# A helical minibinder against a SET domain protein

An isoleucine on one of the target's β-strands lay at the heart of the binding site, with hydrophobic neighbours beside it and charged side chains around its edges. The target was a SET domain-containing protein from Bacteroidota, and the binder was an 81-residue minibinder that approached it with its fourth and fifth helices.

Target sequence: MIPLPLVIPEPIKNDRVDFARVVRNPATGQFSLHATAFFDQGEMICEFGAVEIVDTPSYKTLQVGLRKHILLYPDCLQYTNHGCDPNVFFDTDKMQLIALKSVQPGDEMVFFYPSTEWKMASEFKCTCGTDQCLGIIKGASALTEEILQNYRLTSFIHLQLKNR

Starting binder sequence: QMSLEEIAALSYEELMAYLQRLMAQAERGELDPAQVEGLSLEDARRVARVMRAKGQSNAEVFDFLLLVHDIREIYERQQAQ

Here is the predicted structure of the unmutated complex.
């Protein structure tokens, strides 16, 4: 197989929203979500919602409660990857995607998965390459308060930490 | 017992009031199995789609889905004891 250039991601034709586009890395087949506009720190990027609530997590879901995982609307949001130095936050109280820092067009949008996920269905090795990288990504339940205090967390995760 | 079409035709306020009454019944162990069968995950997804088409906000649709999920969870827990 002749390797394809890794620097030419291929956008998905049917994912049209005004704030982002989904791209596919042809070398790995992995998807990512990239901003198509500027957002200042603290700015709302989009409102989001739920198509469905399910009892168990999957690669598509976002946790909002102990046995409550949503399938995101718009569905392009399922392609938001993990970052240990995140630039976006899913505010599940307001149902808004918030910029944690300046986001420029073309930037990949990443969130801290433990900010919403109490226990991960599957742990994975993070390849973000940042100085903050945690290595193996687990849910918030596996992280110390020392680590978690550096991140904005949903009220669901704060409640779980309080009851831990 | 309301059909899917009847549930989907309610205003948001009427729908949430109906579901809050079902929640209270579920908490008392008084929920009729037929009422739960009319609130399947598939039916809830279809009602949510109609709500969005009517212009209900994402937060309103989420509150609906959450309430349906909670009603079903309480009912199923009681049946498993």
């Amino acid at each position: 197989m002749i390797p394809l250039p890794l620097v030419i991601p291929e956008p998905i034709k049917n994912d049209r929203v005004d704030f982002a586009r989904v791209v596919r890395n042809p070398a790995t087949g992995q998807f990512s979500l990239h901003a198509t506009a500027f957002f200042d720190q603290g700015e709302m990027i989009c409102e989001f919602g739920a198509v469905e609530i399910v009892d168990t997590p999957s690669y598509k879901t976002l946790q909002v409660g102990l046995r409550k995982h949503i399938l995101l609307y718009p569905d392009c949001l399922q392609y938001t990857n993990h970052g240990c130095d995140p630039n976006v936050f899913f505010d599940t109280d307001k149902m808004q995607l918030i910029a944690l820092k300046s986001v420029q067009p073309g930037d990949e949008m990443v969130f801290f998965y433990p900010s919403t996920e109490w226990k991960m269905a599957s742990e994975f090795k993070c390849t973000c390459g940042t100085d903050q990288c945690l290595g193996i990504i687990k849910g918030a339940s596996a992280l110390t308060e020392e680590i978690l205090q550096n991140y904005r967390l949903t009220s669901f995760i704060h409640l779980q930490l309080k009851n831990r | 017992q309301m059909s899917l079409e009847e549930i989907a035709a309610l205003s948001y306020e009427e729908l949430m009031a109906y579901l809050q009454r079902l929640m209270a019944q579920a908490e008392r162990g008084e929920l009729d199995p037929a009422q739960v069968e009319g609130l399947s995950l598939e039916d809830a997804r279809r009602v949510a789609r109609v709500m969005r088409a009517k212009g209900q906000s994402n937060a309103e649709v989420f509150d609906f889905l959450l309430l349906v999920h909670d009603i079903r969870e309480i009912y199923e827990r009681q049946q498993a004891q």

All structures and binding changes described here came from computational prediction, and none was measured. Each design was made from, and compared with, the best one so far, called the working design.

## The charged edges of the site

In the computational screen, R45Q/E73F was predicted to weaken binding severely. Binder R45, on helix 4, had rested on target V51 and formed a salt bridge with target E52, while binder E73, on helix 5, had paired with target R67. Both charges were removed, and the variant could not be placed reliably on the target.

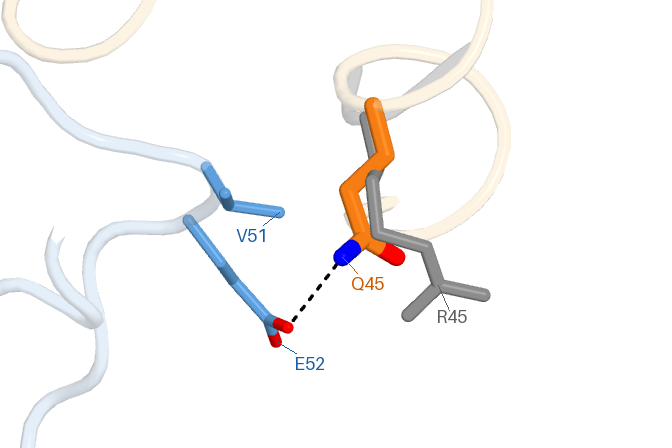
Binder edit R45Q near target V51 and E52, with the old side chain in gray, the new one in orange and target residues in blue. Each close-up shows one of several predicted models, with close polar atoms joined by dashes; the description keeps to bonds found in a majority of the models.

With L66R/H69Q applied, contact with the target was expected to weaken sharply. Both helix 5 residues had packed against target I53 and K68, and binder H69 had also hydrogen-bonded to target D55 and the backbone of R67. No dependable pose emerged. Arginine may have been repelled by that lysine, although losing the histidine could have mattered as much.

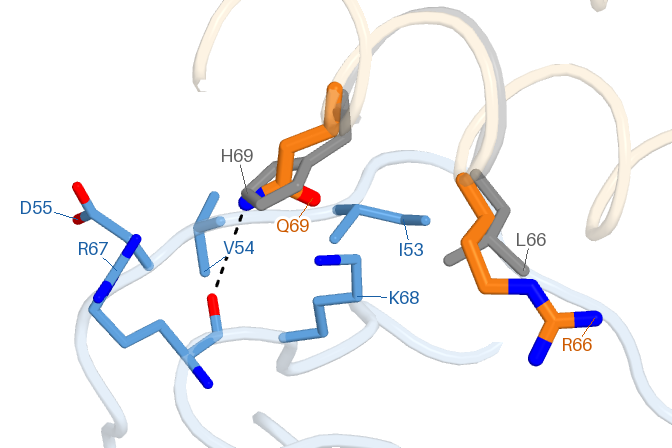
Binder edits L66R and H69Q beside target I53, D55, R67 and K68.

According to the prediction, R45I/E73H bound far worse than the working design. Isoleucine might have suited target V51, but it could not pair with target E52, and histidine offered no negative charge to target R67. The binder's position was again uncertain.

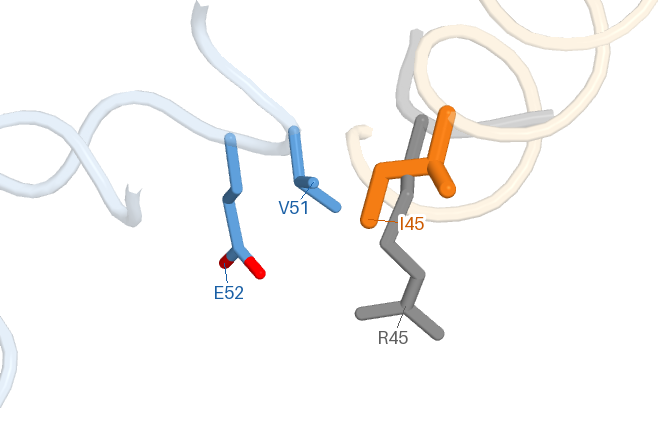
Binder edit R45I next to target V51 and E52.

## The surface around target F48 and A50

Predicted binding after N58M/D70W was much poorer than that of the working design. On helix 5, binder N58 had lain against target F48 and G49, and binder D70 had formed a salt bridge with target K68. Two small polar residues became bulky hydrophobic ones, and with no trustworthy pose their effects could not be separated.

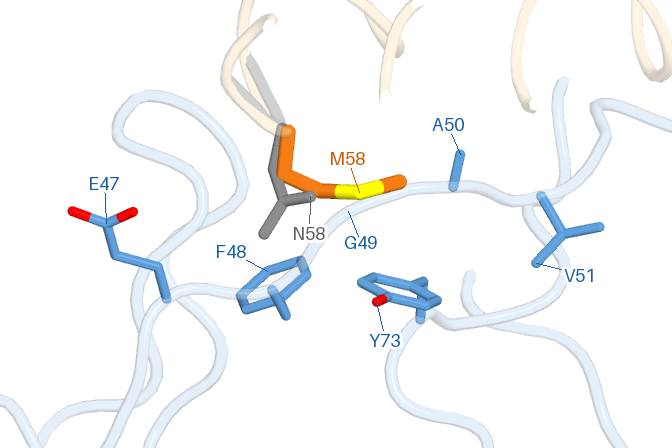
Binder edit N58M, overlaid on the earlier pose, near target F48 and G49.

The screen predicted that N58P/A59Q would weaken binding. Binder P58 only grazed target E47, F48 and G49, while Q59 brushed target D93, K94 and M95, where alanine had made no steady contact. Binder R52 also lost its hydrogen bond to the backbone of target A50, suggesting that this end of the interface had loosened.

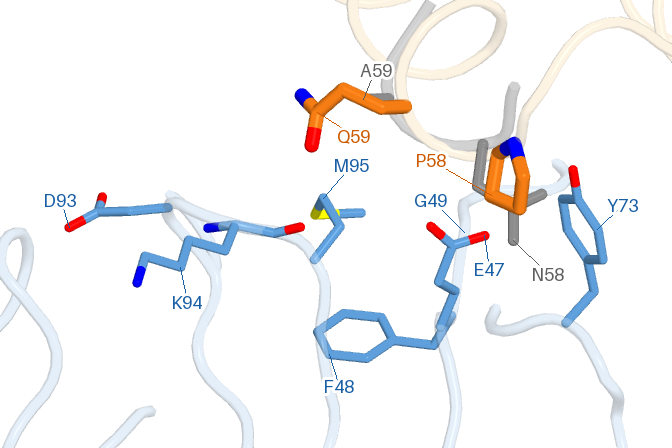
Binder edits N58P and A59Q with target E47 to G49 and D93 to M95.

Once L41R/R52W was applied, the modelled interaction weakened greatly. On helix 4, binder L41 had only skimmed target E52 and I53, whereas binder R52 had bonded to the target A50 backbone and packed on target Y73. A rigid indole would struggle to reproduce arginine's reach, but there was no reliable structure to confirm this.

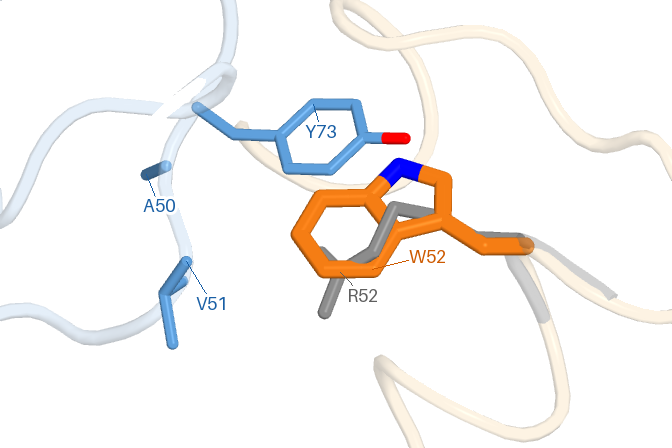
Binder edit R52W, overlaid on the earlier pose, beside target A50, V51 and Y73.

The N58R/D70Q variant was predicted to bind far less well than the working design. It put a long, charged side chain where asparagine had fitted against target F48 and G49, and it neutralized a partner of target K68. Either edit might explain why no clear binding mode was found.

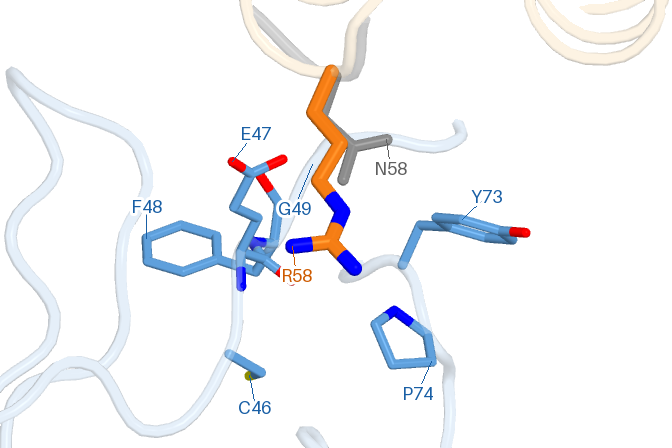
Binder edit N58R, overlaid on the earlier pose, near target E47, F48, G49 and Y73.

Computed binding after V61F/D70E fell far below that of the working design. Binder V61, on helix 5, had made only glancing contact with target A50, and glutamate preserved the charge facing target K68. Crowding by the phenylalanine was therefore plausible, though the pose was too uncertain to show it.

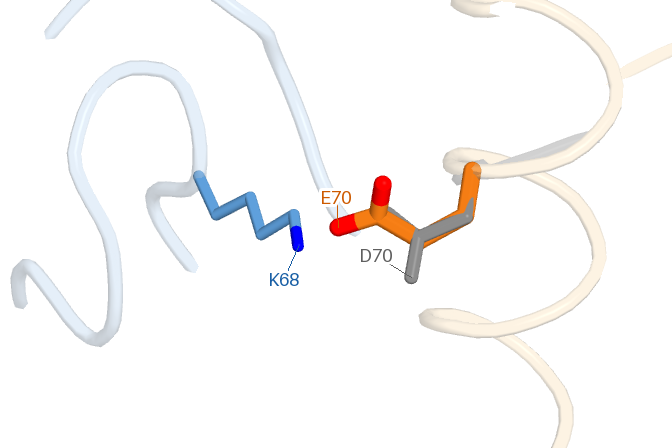
Binder edit D70E, overlaid on the earlier pose, facing target K68.

## The hydrophobic centre and its surroundings

In the screen, F62K/E73K was predicted to weaken binding drastically. Binder F62, on helix 5, had nestled among target I53, V64, I70 and M95. One lysine brought charge to that hydrophobic patch, and the other replaced the acid facing target R67. Both probably clashed with the local chemistry, and no convincing complex formed.

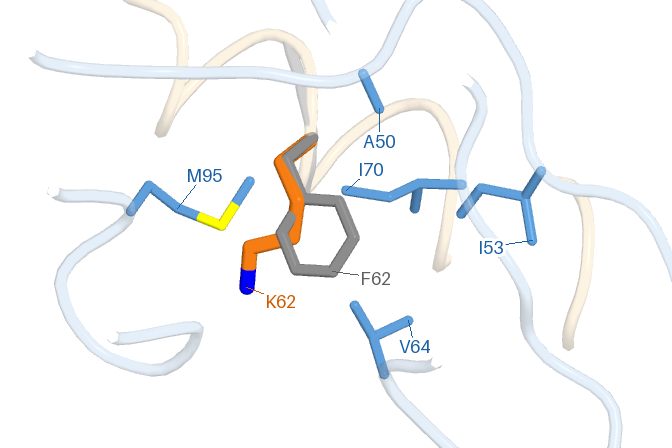
Binder edit F62K, overlaid on the earlier pose, among target I53, V64, I70 and M95.

With L65I/E73D in place, contact was expected to become much weaker. Binder L65, on helix 5, had packed on target A50, E52 and I53. Isoleucine branches closer to the backbone and aspartate is shorter than glutamate, so shape may have mattered even with the chemistry conserved. The model settled on no firm placement.

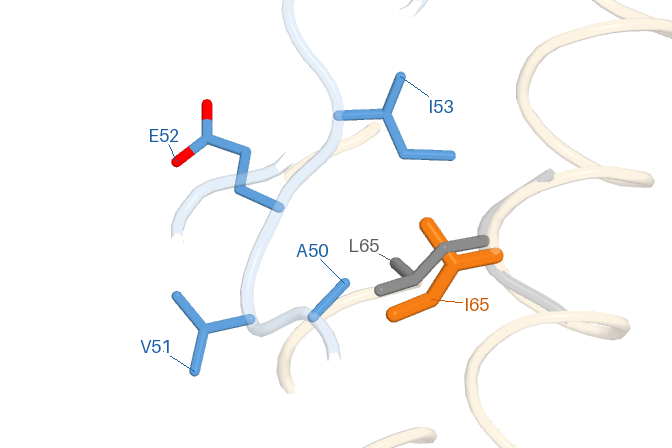
Binder edit L65I against target A50, E52 and I53.

By the prediction, R45H/E73Y bound far worse than the working design. Largely uncharged rings replaced the salt-bridge partners of target E52 and R67, again leaving the pose unresolved. Because these two binder positions had so far been edited together whenever R45 was changed, the arginine's own contribution remained unclear.

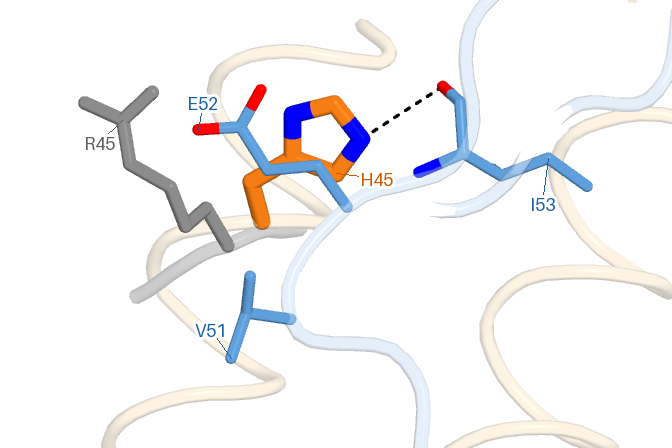
Binder edit R45H near target V51, E52 and I53.

## The flanks around target D55 and K68

Predicted binding after M2L/L41R was better than that of the working design. Binder position 2, in a loop, made no steady target contact with either residue. Binder R41, however, packed on target E52 and formed a salt bridge with target D55, where leucine had hardly made contact. This charge match probably drove the gain, even though binder E73 lost its bridge to target R67. It also made R52W the likelier cause of the earlier L41R/R52W result. Both edits entered the working design.

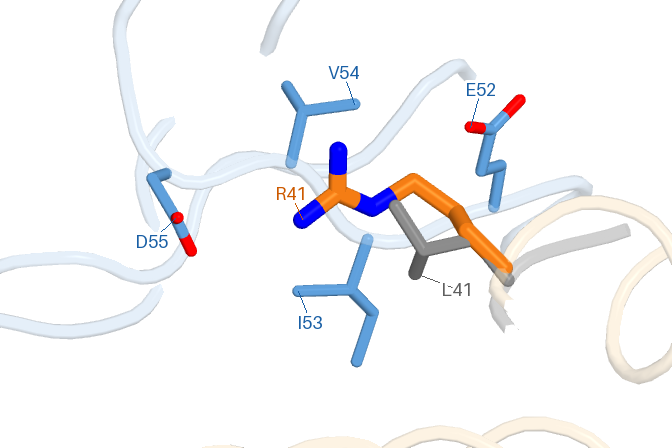
Binder edit L41R alongside target E52, I53 and D55.

The screen predicted that F62Y/E73D would leave binding about unchanged. Binder Y62 kept phenylalanine's packing on target I53, V64, I70 and M95. Binder D73 restored the bridge to target R67, but binder R77 came close to that same positive residue, perhaps offsetting any benefit. Tolerance of aspartate here cast suspicion on L65I in the earlier pair. Neither edit was retained.

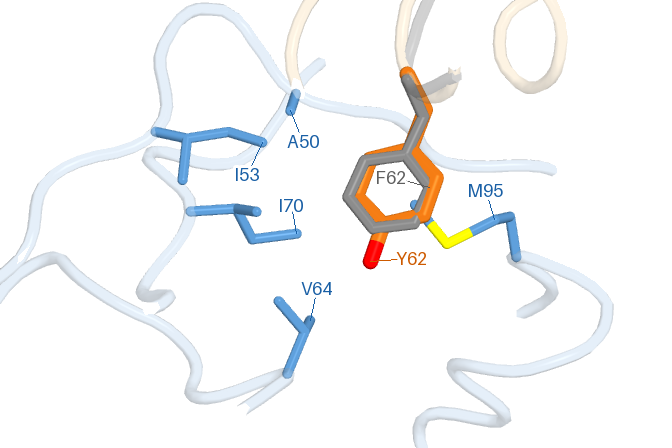
Binder edit F62Y among target I53, V64, I70 and M95.

When A9G/L66E was applied, the modelled interaction strengthened. Binder position 9, on helix 1, had no steady target contact before or after. Binder E66 gave up leucine's contact with target I53, but still packed on target K68 and added a salt bridge to it, while binder E73 regained its bridge to target R67. Glutamate appeared to suit both the lysine's hydrocarbon stem and its charged tip. Both edits were carried forward.

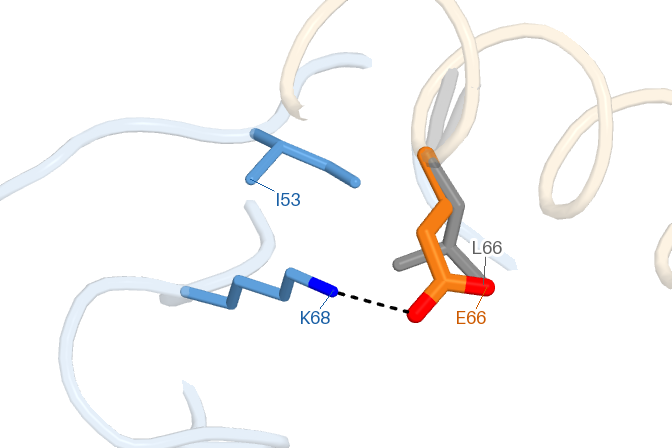
Binder edit L66E beside target I53 and K68, with the old binder overlaid on the new pose.

According to the prediction, R45Q/R77I bound worse than the working design. Binder Q45 packed on and hydrogen-bonded to target E52, but lacked arginine's salt bridge and its contact with target V51. Binder position 77, on helix 5, made no steady contact either way, so the lost R45 was the more likely explanation.

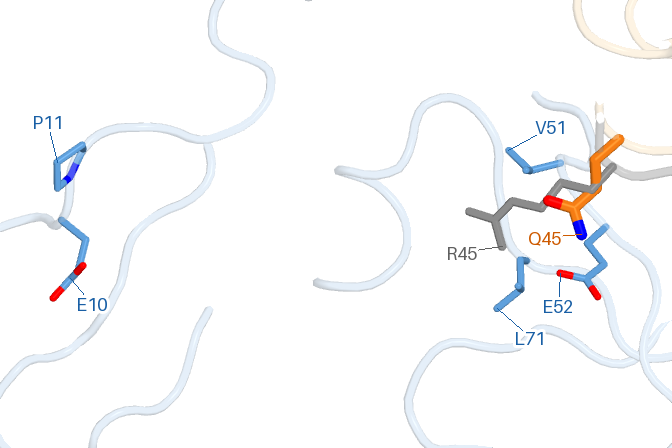
Binder edit R45Q with target V51 and E52.

Computed binding after Q20R/A59Q exceeded that of the working design. Binder position 20, on helix 2, had no steady contact before or after, and binder Q59 only lightly touched target D93 and M95. Binder E76 also came near the like-charged target D55. These contacts did not explain the gain, although the result pointed to proline as the problem in N58P/A59Q. Both edits joined the working design.

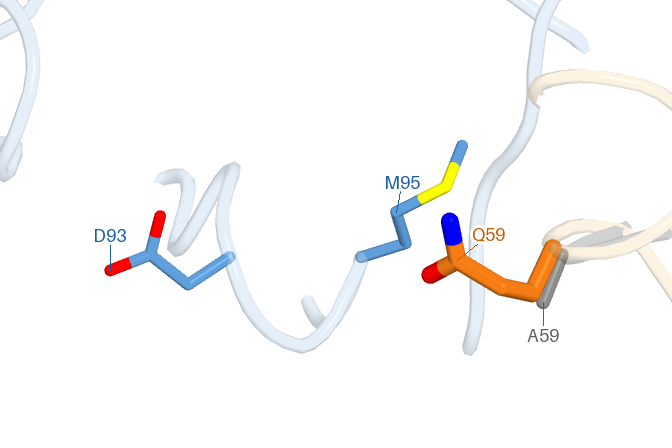
Binder edit A59Q near target D93 and M95.

In the screen, E66L/D70E was predicted to weaken binding. Binder L66 recovered its packing on target I53 but could not form a salt bridge with target K68, whereas binder E70 kept the bridge that aspartate had made. The missing charge at position 66 seemed the likelier cause.

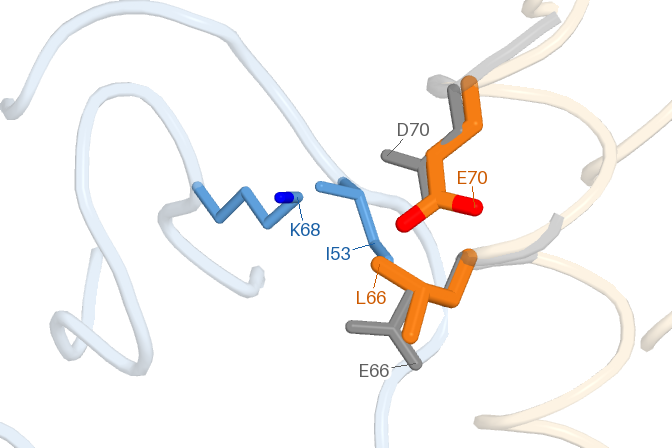
Binder edits E66L and D70E beside target I53 and K68.

With R41L/E66L applied, contact was expected to weaken. The restored leucines packed on target E52 (binder L41) and on target I53 and K68 (binder L66). Their positions lost the salt bridges to target D55 and K68, and binder E73 lost its bridge to target R67. Hydrophobic packing apparently did not compensate for these charge pairs.

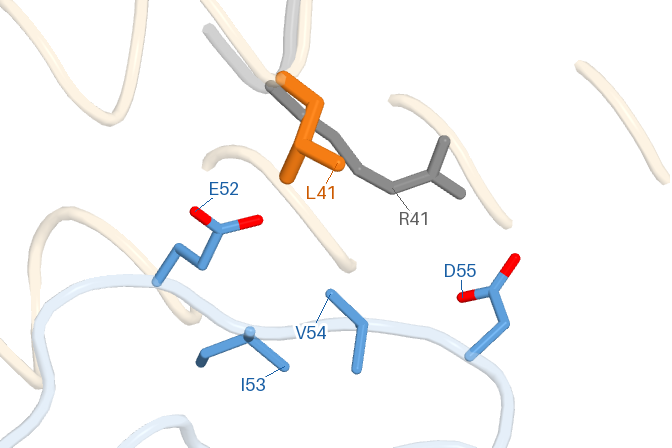
Binder edit R41L near target E52, I53 and D55.

## The complete interface

The best design carried M2L/A9G/Q20R/L41R/A59Q/L66E. It was predicted to bind far better than the starting design, and its interface was modelled with confidence.

Final binder sequence: QLSLEEIAGLSYEELMAYLRRLMAQAERGELDPAQVEGLSREDARRVARVMRAKGQSNQEVFDFLELVHDIREIYERQQAQ

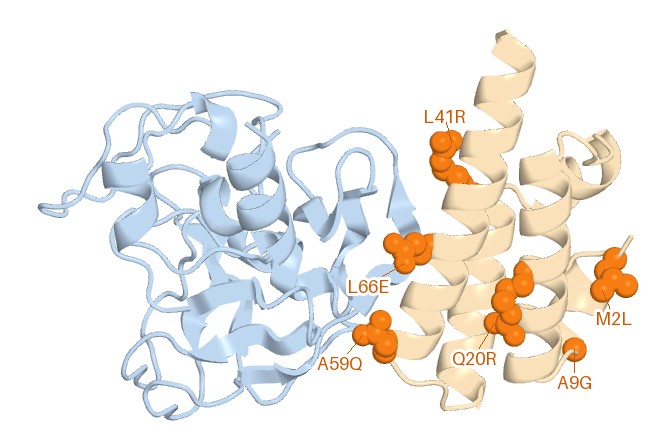
The final complex, with the target in pale blue, the binder in pale orange and side chains that differ from the start as orange spheres.

The predictions favored a hydrophobic centre bordered by complementary charges. At the centre, binder position 62 suited an aromatic ring, phenylalanine or tyrosine, against target I53, V64, I70 and M95. Binder L65 and H69 completed the packing on target I53, with the histidine also bonding to the target R67 backbone. At one end, binder N58 and R52 hydrogen-bonded to the backbones of target F48 and A50, respectively.

Around the edges, the favored binder residues were arginine at 41 for target D55, acids at 66 and 70 for target K68, and an acid at 73 for target R67. Arginine was also preferred at 45, although in the final model it packed on target V51 without its earlier salt bridge.

The predictions argued against charge in the hydrophobic patch, leucine at binder positions 41 and 66, bulky replacements at 52, 58 and 61, proline at 58 and isoleucine at 65. Because every design paired two edits, each of these preferences remained an inference.